Designing a minibinder against a RES domain-containing protein

Target, a RES domain-containing protein: MLLYRISKCTYIEDLSGTGARLYGGRWNSIGKPMVYMASSRALAMLEVLVHLPPGLIPADFCQATFEVPDDIQVLDMAKLPSNWQEYPEPARLKTMGDAFLKARKHLLLKVPSAVVSEEFNYLLNPAHVGINTVSIVEVKPFTFDERLI

Starting binder: QSLEEIYEEYARRLERYAEGDPGLRRALERMQRIAERAVEERSPERFARDFARFLEENADDIGGYADLFKQYALAIAAVRFGGTSALDELFYH

All structures and outcomes here were computed, so statements about binding reflect predicted interface quality and were never tested by experiment.

1. Y10F+E56Y+E89R: probably a neutral change, by prediction. Binder positions 10 and 56 still lay against target P53 and I30, respectively. In the binder's tail, R89 kept the contact with target Y11 and also reached T18, G19 and Y23, without evident benefit. The starting binder remained the working design.

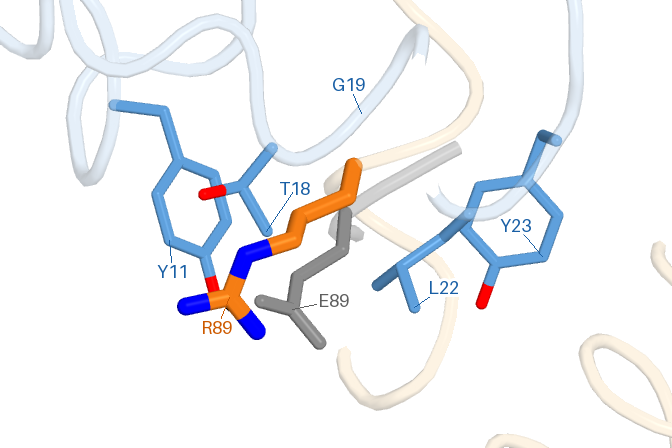
E89R near target Y11, T18, G19, L22 and Y23, with the old side chain gray, the new one orange and target residues blue. The close-ups each come from a single predicted structure, whose polar contacts are dashed; the description keeps to bonds found in a majority of the models.

2. A note on K70M+Q71N+T84M: it weakened predicted affinity and was dropped. No reliable bound structure emerged. In binder helix 4, K70 had hydrogen-bonded to the backbone of target Y23 and G24, and Q71 to that of H51, while loop residue T84 had only grazed target P58. Methionine cannot donate lysine's hydrogen bonds, and asparagine may have been too short.

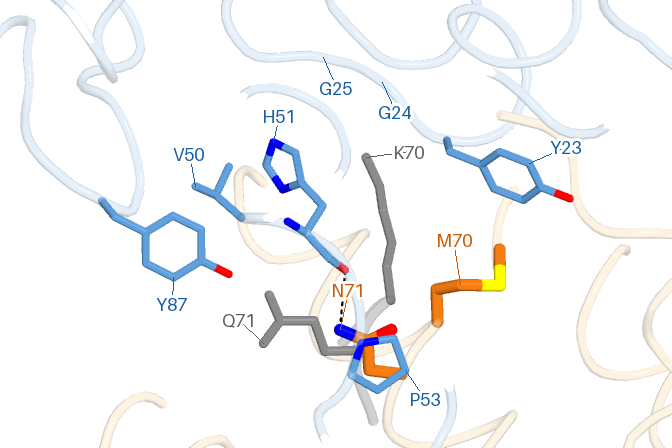
Q71N and K70M with target Y23, G24, H51 and neighbors.

3. In a word, the prediction for L3F+F51L+D88N was worse, and by a wide margin. The design could not be placed convincingly and was discarded. Binder D88 had formed a salt bridge with target K8, F51 had rested on target Y23, and L3 had been peripheral. Losing the charge or the aromatic ring could explain the result.

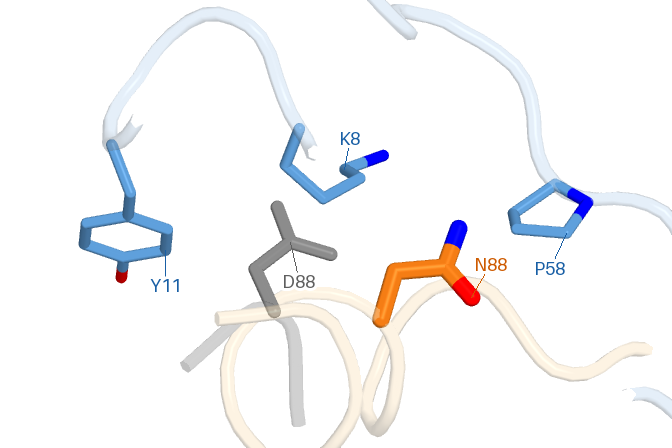
D88N with target K8, Y11 and P58.

4. As I read the prediction, I6V+R25A was a large gain for binding, and it became the working design. In binder helix 1, the smaller V6 met target P54 instead of G55. Position 25, in helix 2, had no lasting target contact either way. Binder Y92 gained a backbone hydrogen bond to target R5, while A78 eased off target L56. These modest shifts did not readily explain so large a gain.

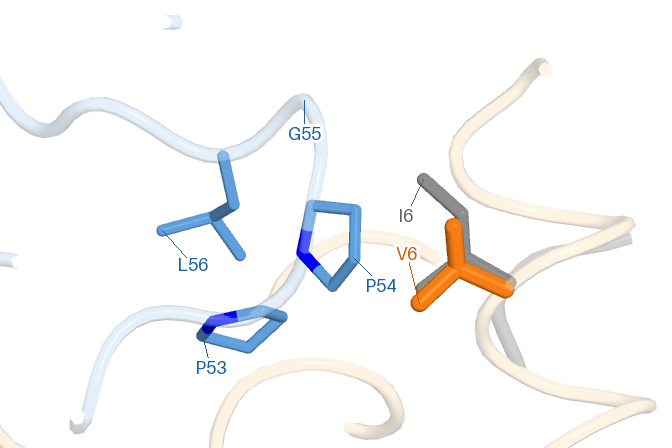
I6V with target P53, P54, G55 and L56.

5. With L3S+G64N+A78G in the binder, predicted binding went down, and the working design stood. Binder loop residue N64 hydrogen-bonded to the backbone of target E89 and touched A91, but the small, polar S3 gave up leucine's contact with target L56. Binder V6, F51 and E56 also lost packing, and glycine at 78 may have loosened helix 4.

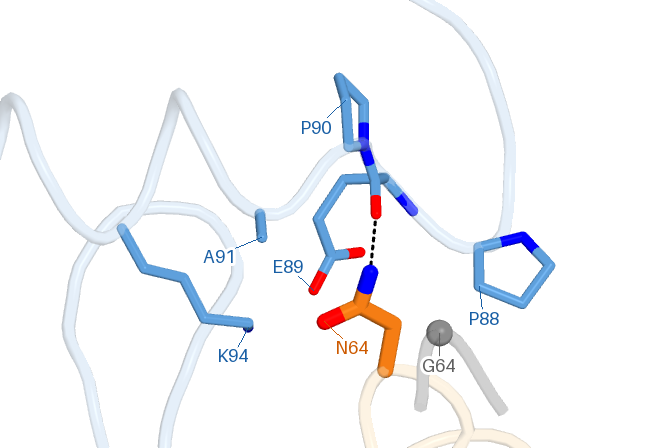
G64N with target P88, E89, P90, A91 and K94.

6. Introducing Y7E+A66L lowered predicted binding, so the pair was set aside. In binder helix 4, L66 reached target Y23 and G24, which alanine had not, but binder D67 lost its hydrogen bond to target Y87. Position 7 made no consistent target contact, so any effect there was presumably indirect.

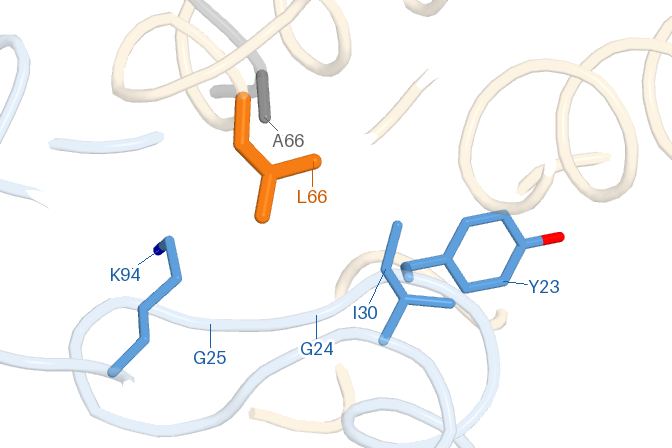
A66L with target Y23, G24, G25, I30 and K94.

7. A66L+Y92Q+H93N: probably a better binder, by prediction, and the new working design. L66 met target G24. In the tail, Q92 traded tyrosine's broad packing and its bonds to target R5, D14 and S16 for a seat on G19 and A20, hydrogen-bonding to the A20 and G24 backbone. It thus took over the G24 bond from binder H93, whose replacement touched the target only lightly. A66L had also appeared in design 6, so its companions probably made the difference.

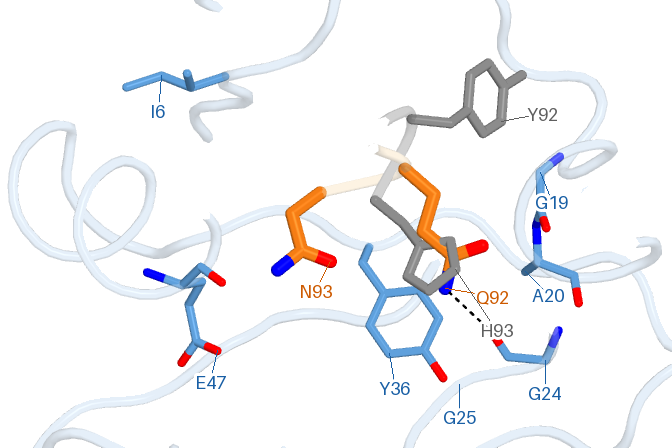
Y92Q and H93N with target G19, A20, G24, Y36 and neighbors.

8. A note on A48I+T84W: it sharply weakened predicted affinity and was not kept. Binder position 48, in helix 3, still only brushed target Y23, and W84 lay on target L56 as threonine had. The added bulk may have strained the binder, but the contacts offered no clear explanation.

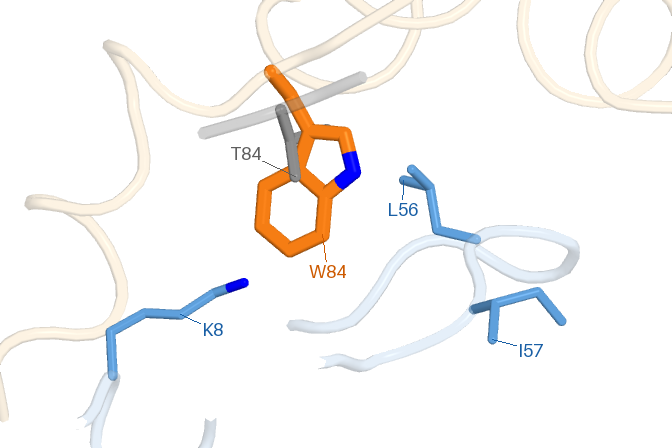
T84W with target K8, L56 and I57.

9. If I had to sum up the prediction for A52V in a word, it would be better. Alanine in binder helix 3 had scarcely reached target L22 and Y23, whereas valine nestled against both. This lone change suggested that a little more nonpolar bulk filled a gap. It joined the working design.

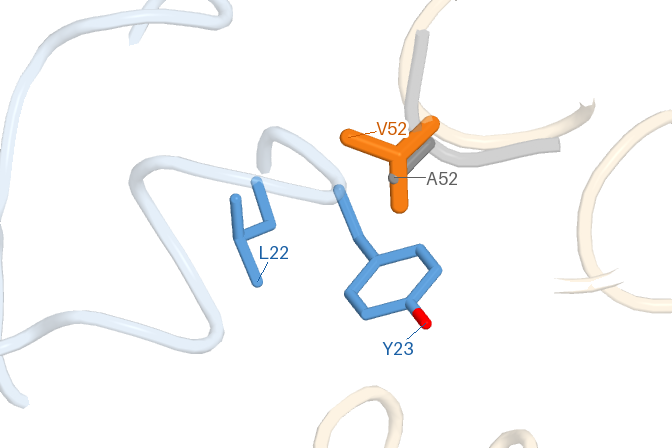
A52V with target L22 and Y23.

10. The way I saw it, Y65L+L74H+L90F was a large loss for predicted binding, and the working design stood. No dependable complex was obtained. Binder Y65, L74 and L90 had covered target P88, P53 and Y23, respectively. Aromatic and aliphatic side chains sit well against proline, so removing the ring at 65 or adding polarity at 74 may have hurt.

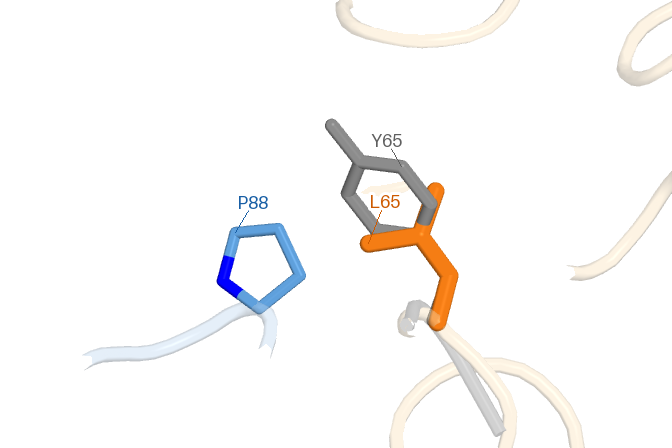
Y65L, overlaid on the earlier design's pose, with target P88.

11. With A75L+L90M+F91L, predicted binding went up, and all three entered the working design. In binder helix 4, L75 covered target P53 and L56, where alanine had only skimmed P53. In the tail, M90 stayed on target Y23, and L91 kept K8 and F61 while exchanging L52 for P58. Binder G64 also gained a backbone-to-backbone hydrogen bond with target E89. Fuller hydrophobic packing was a plausible cause, though no change was isolated.

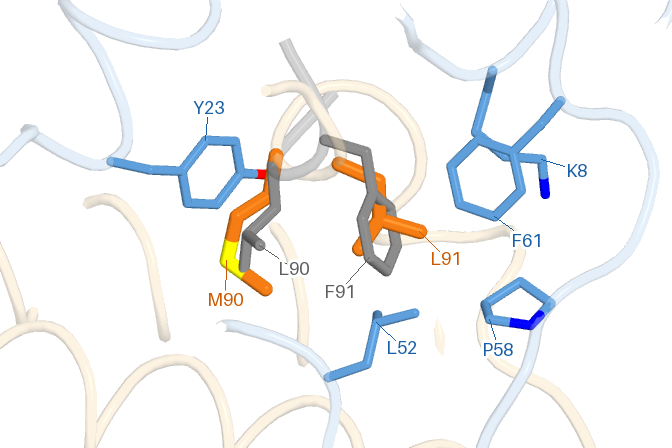
F91L and L90M with target K8, Y23, L52, P58 and F61.

12. Introducing Y10K+K70L+L91I lowered predicted binding, and it was dropped. In binder helix 1, K10 lost tyrosine's packing against target P53 and P54. L70 still touched target Y23 but could not hydrogen-bond to the G24 backbone. I91 kept leucine's partners, making the other two changes likelier causes.

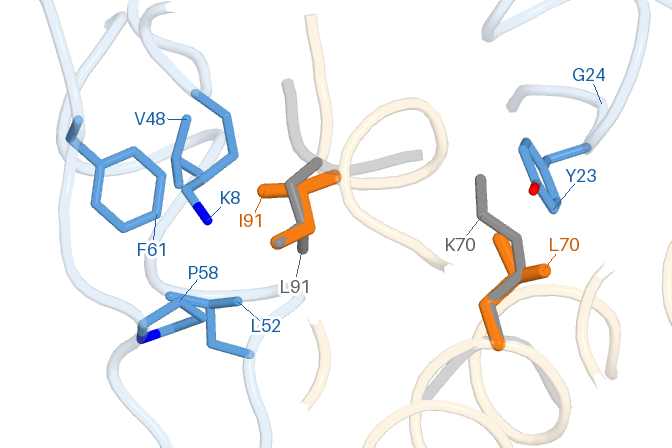
L91I and K70L with target K8, Y23, G24, P58, F61 and neighbors.

13. F51Y: probably a worse binder, by prediction, and not retained. The ring in binder helix 3 still met target Y23. Some contacts formed elsewhere, but binder L75 and T84 left target L56, and D88 left target Y11. The added hydroxyl may have suited its surroundings poorly and shifted the binder.

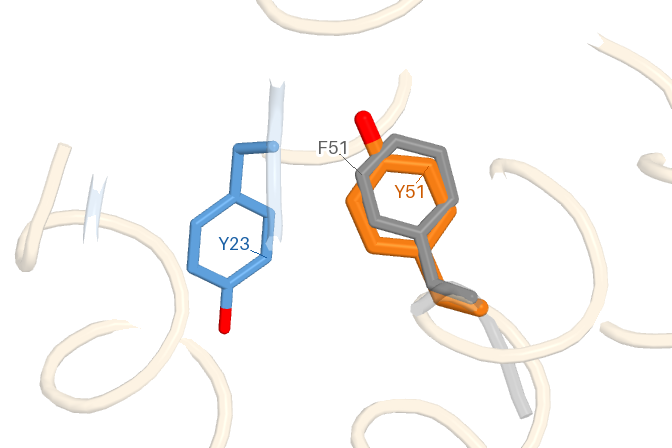
F51Y with target Y23.

14. A note on L66F+L74M: it greatly weakened predicted affinity and was discarded. Both helix 4 side chains reached further, F66 adding target Y23, G25 and K94, and M74 adding L56. However, binder G64 lost its bond to target E89, and Y17 and Y65 came off target Y87, although D67 regained it. The larger ring may have pried the neighboring binder loop away.

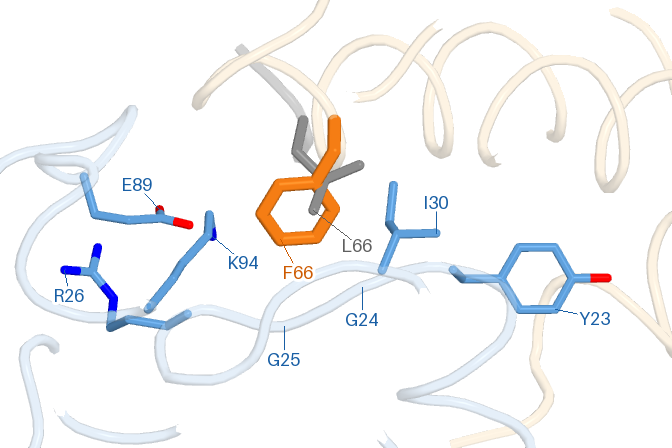
L66F with target Y23, G24, G25, K94 and neighbors.

15. Summed up briefly, Y65H+A78D+N93S was predicted to be much worse, so the working design stood. Its placement was unresolved. Binder Y65 had lain on target Y87 and P88, A78 on target L56, and N93 had by then come to hydrogen-bond with the backbone of target I6. A charge beside leucine was a plausible cost, as were the smaller side chains at 65 and 93.

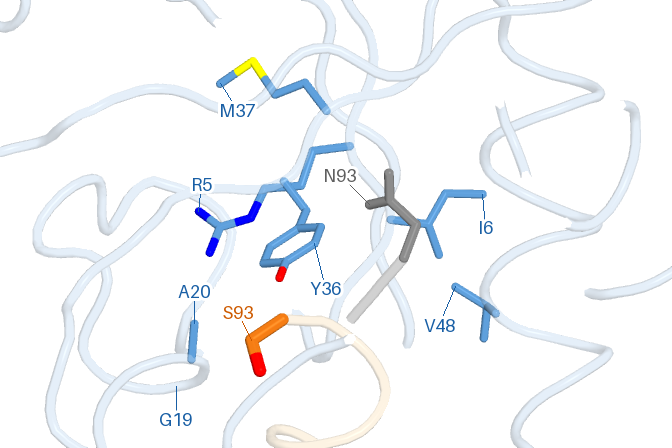
N93S, overlaid on the earlier design's pose, with target R5, I6, Y36 and neighbors.

16. As I saw it, V6Y+D67K+L75Q was a large predicted loss for binding, and it was dropped. No trustworthy bound arrangement was found. Binder D67 had hydrogen-bonded to target H51, V6 had touched P54, and L75 had covered P53 and L56. Charge reversal, crowding and added polarity could each have contributed.

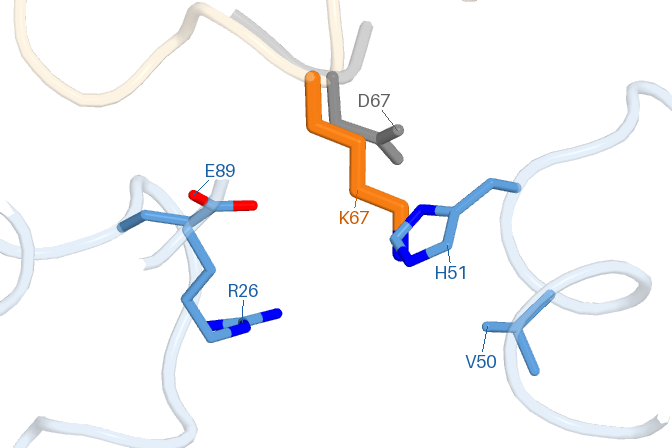
D67K, overlaid on the earlier design's pose, with target R26, V50, H51 and E89.

17. With E89Q+L91F+N93F in the binder's tail, predicted binding stayed about level, and the working design was unchanged. Q89 removed a negative charge near target D14, and F91 added contact with target L52. F93 moved onto target Y36, giving up asparagine's hydrogen bonds to I6. Gains and losses may have cancelled.

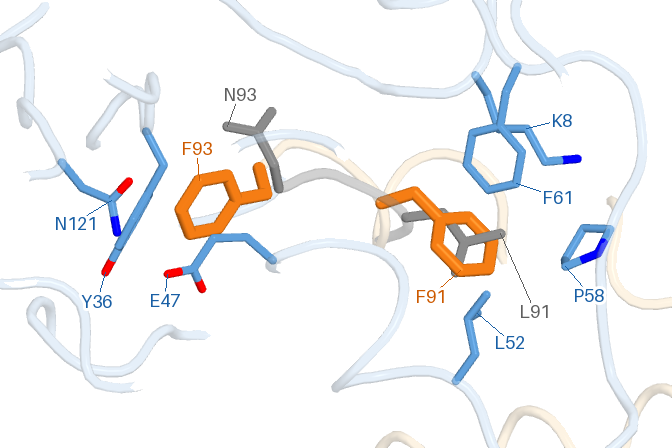
N93F and L91F with target K8, Y36, L52, P58, F61 and neighbors.

18. Introducing Y65E+L74F+Q92N lowered predicted binding steeply, and it was not kept. The complex was too uncertain to interpret. Binder Y65 had packed against target Y87 and P88, L74 against P53, and Q92 had hydrogen-bonded to R5. Losing the ring at 65, enlarging 74 or shortening 92 might each have disturbed the fit.

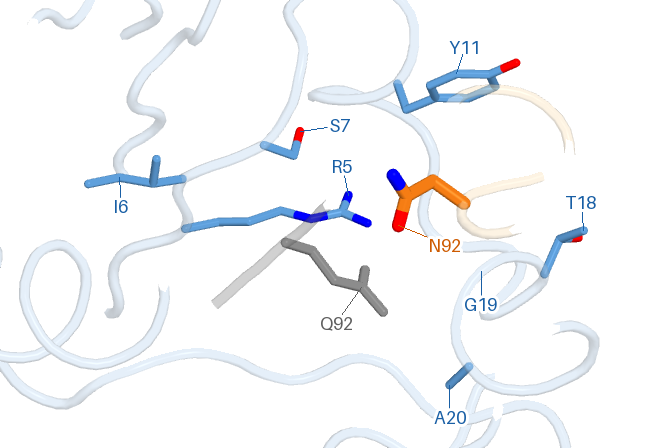
Q92N, overlaid on the earlier design's pose, with target R5, Y11, G19 and neighbors.

The best overall was design 11, which carried I6V+R25A+A52V+A66L+A75L+L90M+F91L+Y92Q+H93N. Its interface was modelled confidently, and it was predicted to bind far better than the start.

Final binder: QSLEEVYEEYARRLERYAEGDPGLARALERMQRIAERAVEERSPERFARDFVRFLEENADDIGGYLDLFKQYALLIAAVRFGGTSALDEMLQN

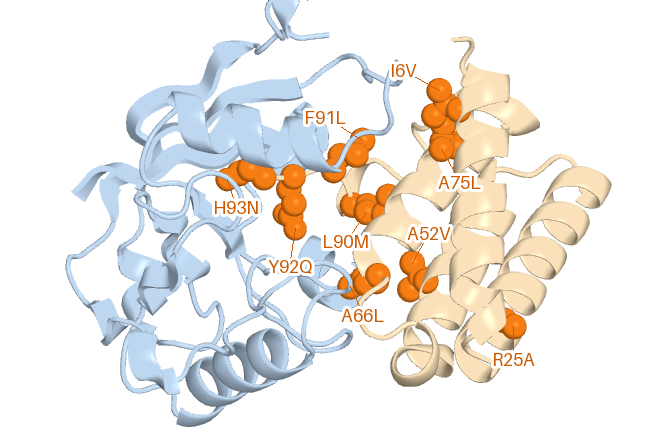
The final complex, with the target pale blue, the binder pale orange and side chains that differ from the start as orange spheres.

The predictions favored closely fitted nonpolar packing in two areas. Target Y23 was surrounded by binder F51, V52, L55 and M90, and single changes supported valine over alanine at 52 and phenylalanine over tyrosine at 51. The target loop from P53 to L56 was covered by binder L3, V6, Y10, L74, L75 and A78. Beyond these, binder Y65 laid an aromatic ring on target Y87 and P88, and position 91 appeared to accept leucine or phenylalanine against target P58 and F61.

The favored polar contacts joined binder D67 to target H51, K70 to the target G24 backbone, D88 to target K8 and Q92 to target R5. Binder G64 and N93 bonded to the backbone of target E89 and I6, respectively.

The predictions disfavored designs that removed the charges at binder 70 or 88, reversed that at 67, replaced Y65, put polar residues against the target's P53 to L56 loop, or added large rings at 66 or 84. Those changes came in groups, so each warning is an inference. Extra contacts alone did not ensure better predicted binding, which tended to follow modest adjustments that preserved the existing anchors.